Design review of an antibody Fv against a hybrid cluster-associated redox disulfide protein

The target was the hybrid cluster-associated redox disulfide protein from Hyphomicrobiales: MTDPCAVGPDMVLDDLMRTWPATIGVLIRYRMLCIGCPINAFHTVAEACAAHGVDEACFTADLIEAAVGGERADTG

The starting Fv, with VH and VL each numbered sequentially: VH: QVQLVQSGAEVKKPGASVKVSCKASGYIFTNNAMHWVRQAPGQGLEWMGRILPKDGAAKYAPRLQDRVTMTRDTSTSTVYMELSSLRSEDTAVYYCASSIGYRNYWGQGTTVTVSS VL: DVVMTQSPLSLPVTLGQPASISCKSSQSLVDSNGNSNLNWFQQRPGQSPRRLIYQVSKREPGVPDRFSGSGSGTDFTLKISRVEAEDVGVYYCLQRLAPLWLFGQGTRLEIK

Computed backbone of the complex, before any changes:
């Protein structure tokens, strides 16, 4: 199951980005990518938001939007 | 139909260890953190820690970090919580819990009784 | 460390009457927009905890609209507009300071 509704606070960012590559742009926009250190690949959505002082609700909504947009582009 | 199914009740003596299991189904096991929470009789909920099943990385509550170990087996989609050097104060119901999306799921609980 | 304090710890209520439970954090735990990740849980006798409210005021699917959450900063409130028999149980606030889960000590709701 890769339903974008599975995006949530306990989801691991690495798996999220791998499942929905369109979400990578969201992490860049929220400045969650650091130079020389891969993004919070082994952290959850909630942990990344806490570490970066990011609004979790807004970030998660943007992730879901990107994931849905990517899936629509993928549908055959 | 996310399910978290825990192992059965345990009775232990002080100084022993206990290992409780939580088998997950209905989602991709490695995609989500798993938390452990315990509840002593008549008491509130105490967060124990969380494990990331993909690589086994865990973070523990400071009060318990010397005695708690969390592991997983990805082949069986199961997480484990082991608490060592048991005391009577460790008598509690132990729960696994996780959020999949915005839905929050808890195991049925595992009663651990520590008595001489 | 941050401590979550609930009041009252015991709440006897007459059926059909409102109930109000307070949760106070020792420090403000807000995100970049000033919002908190404050949750409310219900634990009925003999059952696992069940989340009712997340992000201060958002109800889980299937939670009756008689449950509402409010608050900001350090002060949060769960309200039940009309208590029903099925509402008996213990209510916990939870502030997420990921990876940590910080529970209040619980409020036991009982029918008089």
């Amino acid at each position: 199951m890769t339903d974008p509704c599975a995006v949530g606070p306990d989801m691991v960012l690495d798996d999220l980005m791998r499942t929905w590559p369109a979400t990578i742009g969201v992490l860049i926009r929220y400045r969650m990518l650091c130079i020389g250190c891969p993004i919070n690949a082994f952290h959850t959505v909630a942990e990344a938001c806490a570490a970066h002082g990011v609004d979790e609700a807004c970030f998660t909504a943007d992730l879901i939007e990107a994931a849905v947009g990517g899936e629509r582009a993928d549908t055959g | 139909q996310v399910q978290l199914v825990q192992s059965g009740a345990e009775v232990k003596k002080p100084g022993a260890s206990v290992k409780v299991s939580c088998k997950a189904s209905g989602y991709i096991f490695t995609n989500n953190a798993m938390h452990w929470v315990r509840q002593a009789p008549g008491q509130g909920l105490e967060w124990m820690g969380r494990i990331l099943p993909k690589d086994g990385a865990a973070k523990y509550a400071p009060r318990l970090q010397d005695r708690v170990t969390m592991t997983r087996d990805t082949s069986t989609s199961t997480v484990y919580m082991e608490l060592s050097s048991l005391r009577s104060e460790d008598t509690a119901v132990y729960y696994c819990a996780s959020s999949i999306g915005y839905r929050n799921y808890w195991g049925q609980g595992t009663t651990v009784t520590v008595s001489s | 460390d941050v401590v979550m304090t609930q009041s009252p710890l015991s709440l006897p209520v007459t059926l059909g009457q409102p109930a109000s439970i307070s949760c106070k954090s020792s420090q403000s735990l807000v995100d970049s927009n000033g919002n908190s990740n404050l949750n409310w849980f219900q634990q009925r006798p003999g059952q696992s905890p069940r989340r009712l409210i997340y992000q201060v005021s958002k109800r889980e699917p299937g939670v009756p609209d008689r449950f509402s959450g409010s608050g900001s900063g350090t002060d949060f409130t769960l309200k039940i507009s009309r208590v029903e028999a099925e509402d008996v149980g213990v209510y916990y606030c939870l502030q997420r300071l990921a990876p940590l889960w910080l529970f209040g000590q619980g409020t036991r709701l009982e029918i008089k």

Every structure and outcome here was a computed prediction, and nothing was measured in a laboratory.

The first step, VH G101Q in CDR-H3, ranked far lower than the starting design, which remained the parent. VH Gly101 had formed a backbone-to-backbone hydrogen bond with target Ala6. The glutamine variant could not be placed reliably, so a lack of room for its side chain was only a possible explanation.

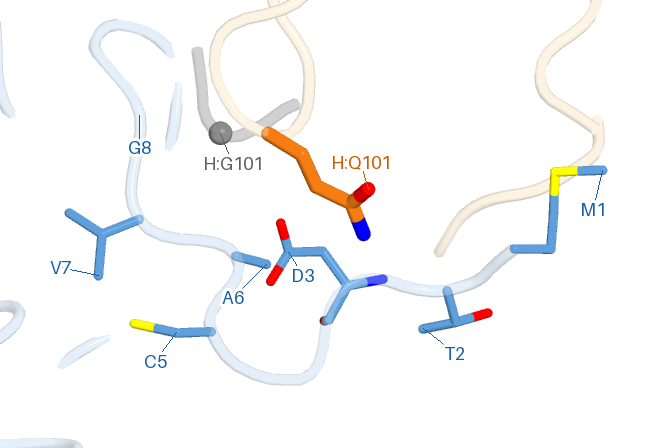
VH G101Q near target Cys5, Ala6 and Val7, with the old side chain in gray, the new one in orange and target residues in blue. Here and below, any dashes link polar atoms that lie close in one sampled model; a bond that most other predictions lack is treated as absent in the text.

Next door, VH I100K scored below the parent. The isoleucine had only grazed target Ala6, whereas the lysine rested against it. However, VH Asn31 lost its packing with target Met11, as did VH Ser99 with target Pro9, suggesting that the closer local contact came at the expense of the surrounding fit.

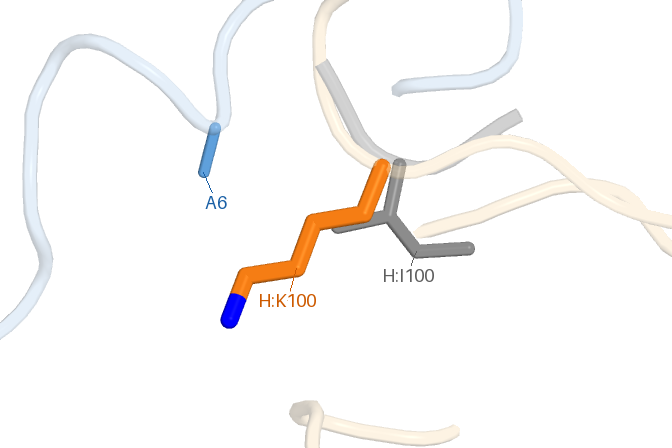
VH I100K beside target Ala6.

In CDR-L1, VL N35K ranked about level with the parent and was not kept. The lysine lay against target Asp55, which the asparagine had scarcely reached. Despite the opposite charges, no salt bridge appeared, which may explain why the added contact brought no benefit.

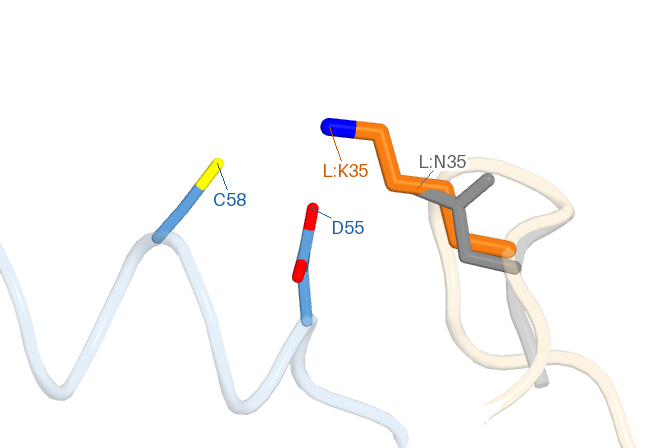
VL N35K with target Asp55 and Cys58.

The CDR-H1 replacement VH N31F was predicted to stabilize the complex, and this design became the parent. Like the asparagine, the phenylalanine contacted target Met11 and Asp15 and shared a backbone hydrogen bond with target Val12. Its ring probably made a better partner for the nonpolar methionine. Farther away, VL Asn37 gained contact with target Glu56, VL Asp31 left the like-charged target Asp55, and VL Ser32 lost its backbone bond to target Gly53.

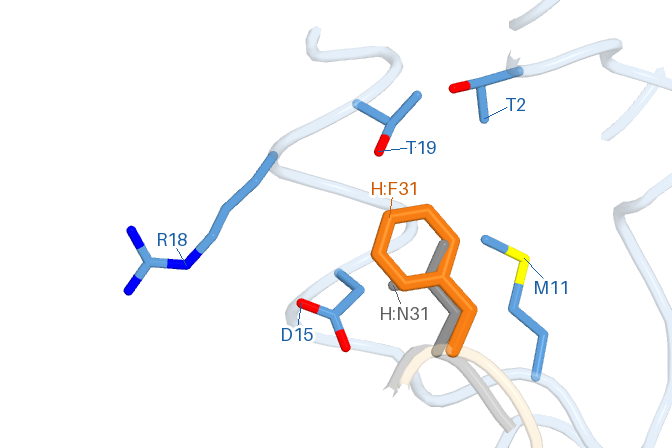
VH N31F with target Met11, Asp15, Arg18 and Thr19.

With VH L52Y in CDR-H2, the design scored far below the new parent. The leucine had lightly brushed target Val12, His43 and Thr44, but the tyrosine found no lasting contact. Although hydrogen bonds appeared elsewhere, VH Ala33 stopped packing against target Asp10, and VH Lys54 against target Asp15. The larger ring may have disturbed how these loops sat.

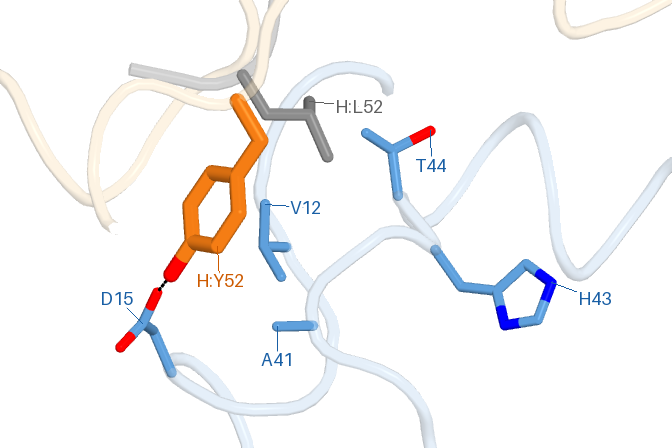
VH L52Y near target Val12, His43 and Thr44.

Back in CDR-H3, VH G101D was predicted to destabilize the complex greatly. The aspartate leaned on target Cys5, but the glycine's backbone bond to target Ala6 was gone. New contacts, including a hydrogen bond from VH Ser99 to target Asp10, did not compensate, which pointed to the importance of the close main-chain approach that glycine allows.

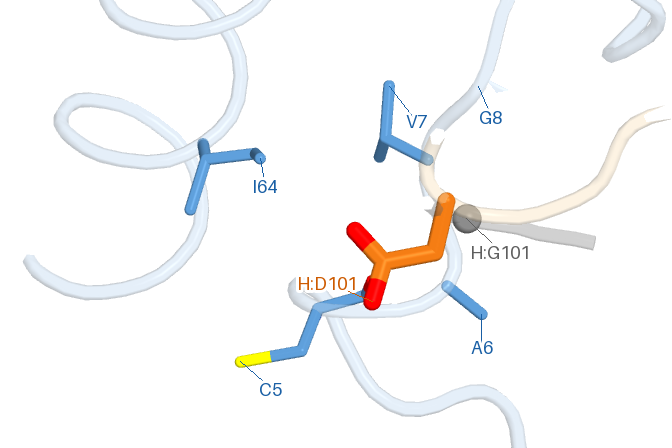
VH G101D alongside target Cys5, Ala6, Val7 and Gly8.

VH Y102W, in the same loop, left the ranking essentially unchanged, and the tyrosine stayed. Both rings lay against target Thr60 and Ile64. The larger indole reached no new partner, so tyrosine apparently already covered what this patch offered.

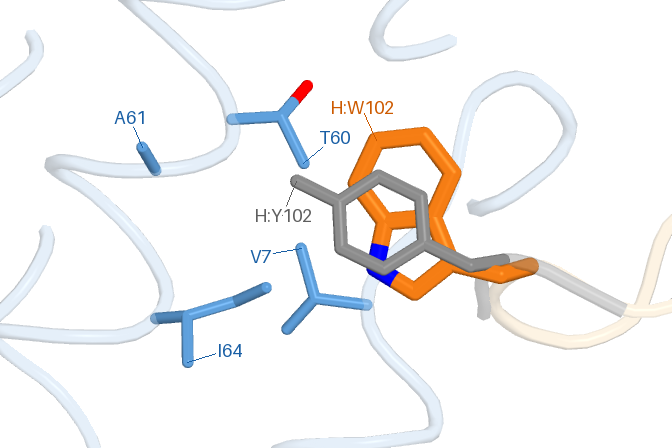
VH Y102W with target Val7, Thr60, Ala61 and Ile64.

The next step, VH G101L, ranked much lower than the parent. The leucine touched target Ala6, but the backbone bond to that residue disappeared, as did the packing of VH Lys54 against target Asp15. Since polar, acidic and nonpolar replacements had all fared badly here, the likely problem was the added bulk or the loss of glycine's backbone freedom.

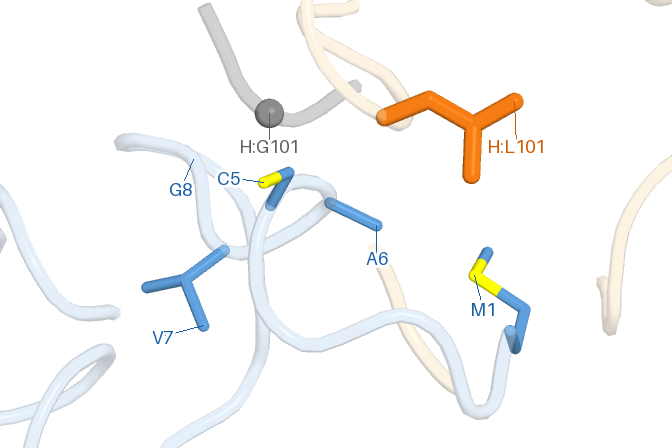
VH G101L near target Met1, Cys5 and Ala6.

Made together, VH N32I in CDR-H1 and VL S36Y in CDR-L1 scored about the same as the parent, and neither was retained. The isoleucine kept the asparagine's contact with target Asp10 and added target Met11. The tyrosine gave up the serine's hydrogen bond to target Asp55 without finding a steady partner. A gain and a loss may have cancelled, but neither replacement was tested alone.

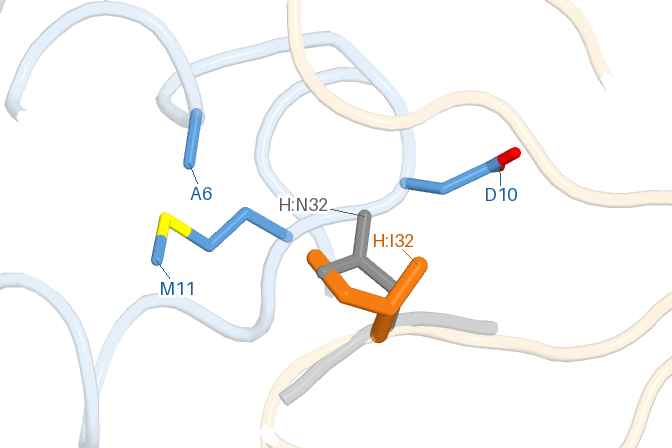
VH N32I with target Ala6, Asp10 and Met11.

A large drop in rank followed VH A33Y in CDR-H1. The alanine had nestled against target Asp10 while their backbones shared a hydrogen bond. No dependable arrangement emerged for the tyrosine variant, though a site that close to the target plausibly had space for a methyl group and not for a ring.

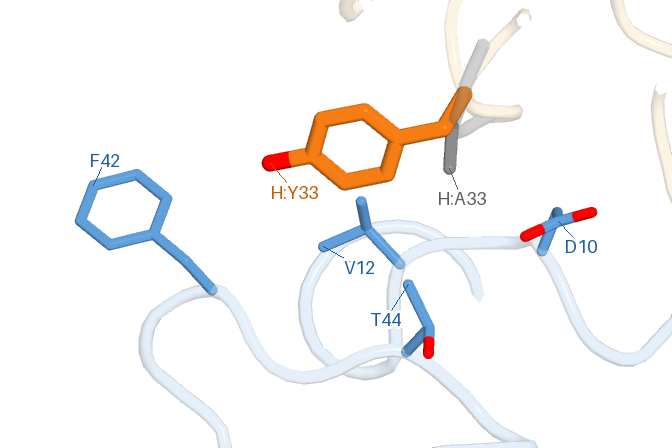
VH A33Y near target Asp10, Val12, Phe42 and Thr44.

The pair VH L52F in CDR-H2 and VH S98G in CDR-H3 scored far below the parent. The phenylalanine pressed against target Phe42, His43, Thr44 and Glu47, going well beyond the leucine's glancing contacts, while the glycine, like the serine, hardly met target Asp10. As with VH L52Y, packing was lost between VH Ala33 and target Asp10 and between VH Lys54 and target Asp15. That repetition implicated the ring, although the glycine could also have loosened CDR-H3.

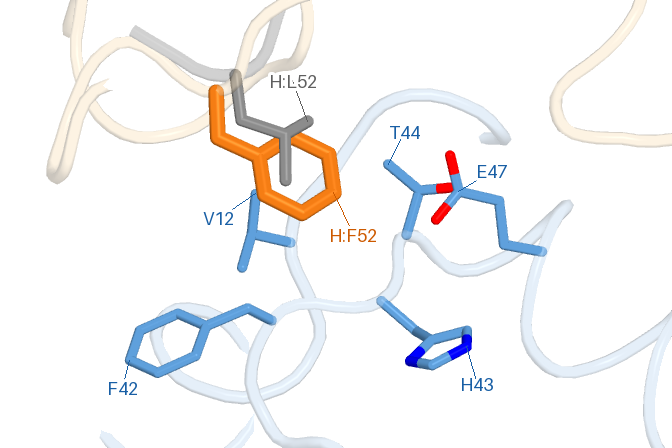
VH L52F with target Phe42, His43, Thr44 and Glu47.

VH N32F in CDR-H1 ranked higher than the parent and was carried forward alongside VH N31F. Where the asparagine had rested on target Asp10, the phenylalanine settled against target Ala6 and Met11, nonpolar side chains that probably suited its ring. VH Ser99 also gained a hydrogen bond to target Asp10. The improvement came even though VL Asp31 again sat near the negative charge of target Asp55.

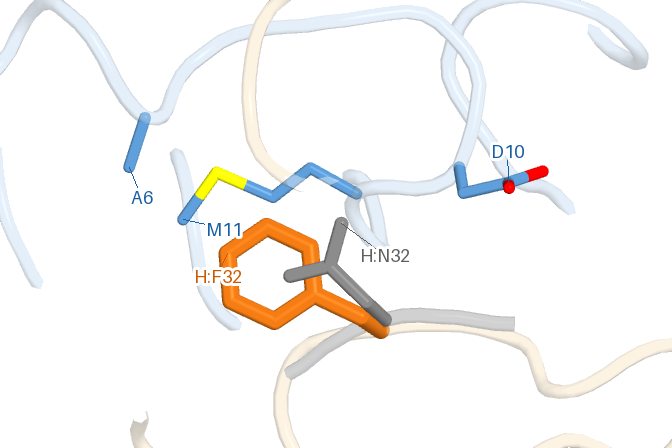
VH N32F beside target Ala6, Asp10 and Met11.

Combining VH G101R in CDR-H3 with VL N37S in CDR-L1 was predicted to destabilize the complex severely. The arginine contacted target Met1 and Ala6 but lacked the glycine's backbone bond, and VH Phe32 and VH Ile100 both came away from target Ala6. The shorter serine lost the asparagine's hydrogen bond to target Glu56. Earlier steps made the arginine the likelier cause, without clearing the serine.

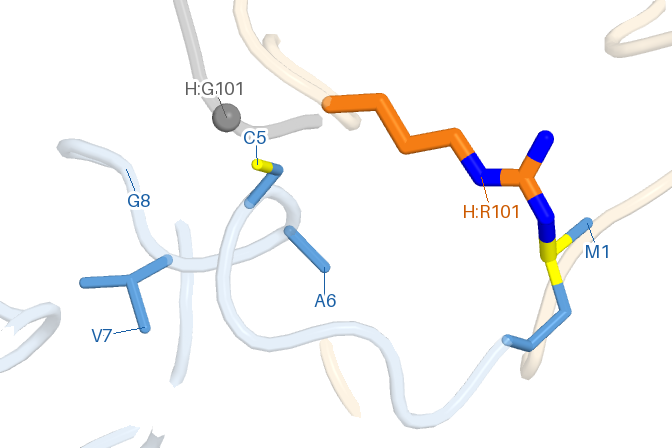
VH G101R with target Met1, Cys5, Ala6 and Val7.

In CDR-H2, VH R50K ranked lower than the parent. The lysine preserved the salt bridge to target Glu47, but VL Pro99 no longer packed against that glutamate. Hydrogen bonds from VL Ser32 to target Gly53 and from VL Asn35 to target Asp55 were also lost. Charge alone seemed insufficient, and arginine's broad, flat guanidinium group may have held a geometry that suited the VL contacts.

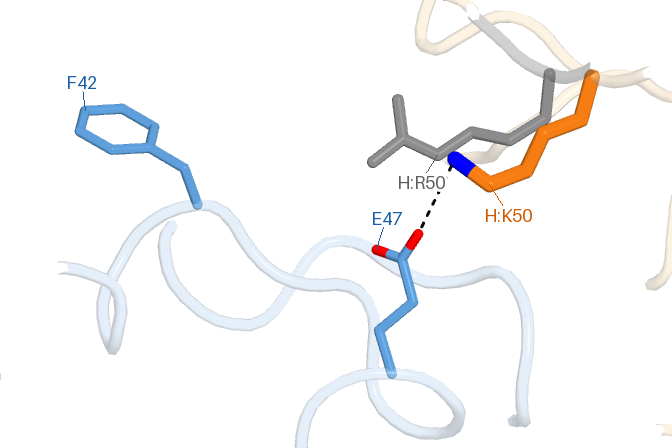
VH R50K near target Phe42 and Glu47.

VH D55T, also in CDR-H2, scored on a par with the parent and was set aside. The aspartate had only skimmed target Ala41, and the threonine made no consistent contact, while VH Leu52 lost touch with target Phe42. Simply removing the charge at this peripheral position appeared to matter little.

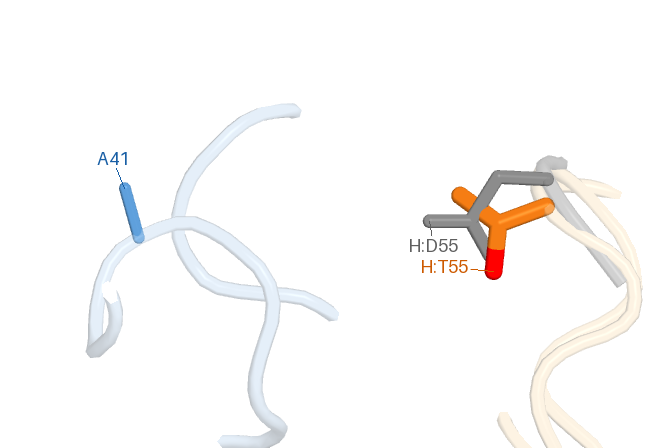
VH D55T beside target Ala41.

The design carrying VL N33Y in CDR-L1 ranked about even with the parent, which was kept. The asparagine had packed against target Asp55 and hydrogen-bonded to it, whereas the tyrosine had no stable partner. VL Ser32 also lost its hydrogen bonds to target Gly53. The contacts did not explain why these losses were tolerated.

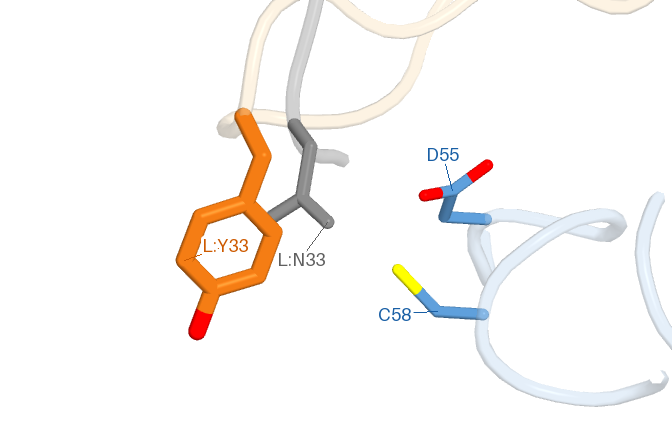
VL N33Y with target Asp55 and Cys58.

In CDR-H3, VH S99Y was predicted to leave the stability of the complex much the same, and it was not adopted. The tyrosine kept the backbone hydrogen bond and packing with target Asp10, trading the serine's side-chain bond for contact with target Pro9. Some packing elsewhere lapsed, including that of VH Ile100 against target Ala6, so the changes may have balanced out.

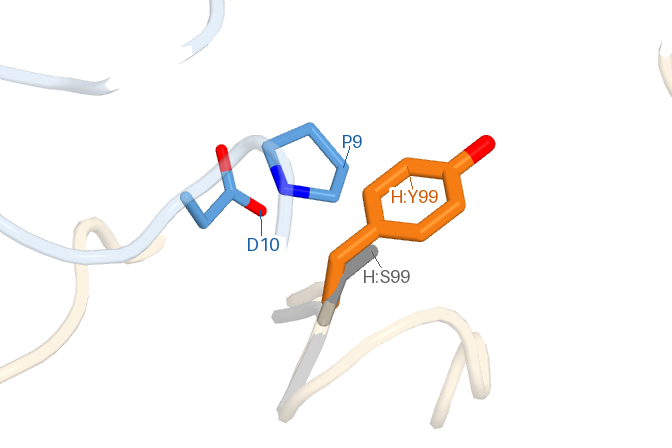
VH S99Y next to target Pro9 and Asp10.

Together, VH D55R in CDR-H2 and VL D31Y in CDR-L1 scored above the parent, and both were kept. The arginine lay against target Phe42, where the aspartate had barely reached target Ala41, and an aromatic ring can be a good partner for guanidinium. The tyrosine retained contact with target Val54 and Asp55 while removing a negative charge beside the latter. These changes apparently outweighed the loss of the salt bridge from VH Lys54 to target Asp14 and of the contact between VH Leu52 and target Phe42. Neither replacement could be credited separately.

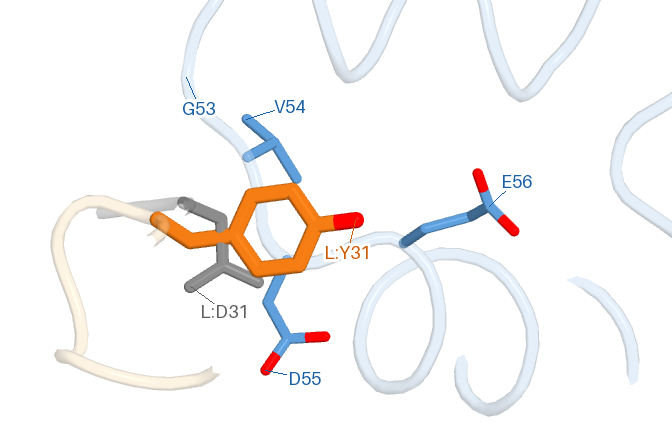
VL D31Y with target Gly53, Val54, Asp55 and Glu56.

The best design overall carried VH N31F, VH N32F, VH D55R and VL D31Y. It ranked far higher than the starting Fv, and its interface was predicted with confidence.

Its sequence: VH: QVQLVQSGAEVKKPGASVKVSCKASGYIFTFFAMHWVRQAPGQGLEWMGRILPKRGAAKYAPRLQDRVTMTRDTSTSTVYMELSSLRSEDTAVYYCASSIGYRNYWGQGTTVTVSS VL: DVVMTQSPLSLPVTLGQPASISCKSSQSLVYSNGNSNLNWFQQRPGQSPRRLIYQVSKREPGVPDRFSGSGSGTDFTLKISRVEAEDVGVYYCLQRLAPLWLFGQGTRLEIK

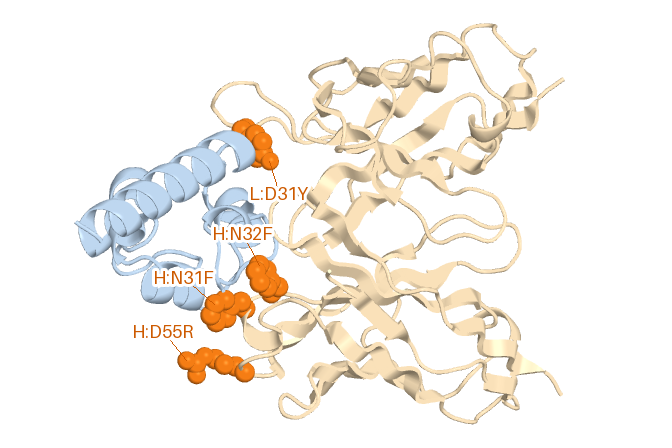
The whole final complex, with the target in pale blue, the binder in pale orange and the side chains that differ from the start as orange spheres.

Taken together, the predictions favored a binder whose VH loops met the target backbone closely, with VH positions 31, 33 and 101 bonding to target Val12, Asp10 and Ala6, respectively. Phenylalanines at VH 31 and 32 suited the surface around target Met11, while the small VH Ala33 and VH Gly101 appeared to permit that close approach. VH His35 and VH Ser99 added hydrogen bonds to target Asp10, although the histidine was never varied.

Around this core, the predictions preferred arginine to lysine at VH 50, opposite target Glu47. They also favored, as a pair, arginine at VH 55 against target Phe42 and an uncharged tyrosine at VL 31 beside target Val54 and Asp55. VL Arg96 formed a salt bridge with target Glu56 in both the starting and final designs, but its importance went untested.

Larger side chains at VH 99, VH 102, VL 33 and VL 35 offered no predicted gain. The replacements to avoid, by these predictions, were lysine at VH 100, tyrosine at VH 33, tyrosine and probably phenylalanine at VH 52, and every substitute tried for VH Gly101.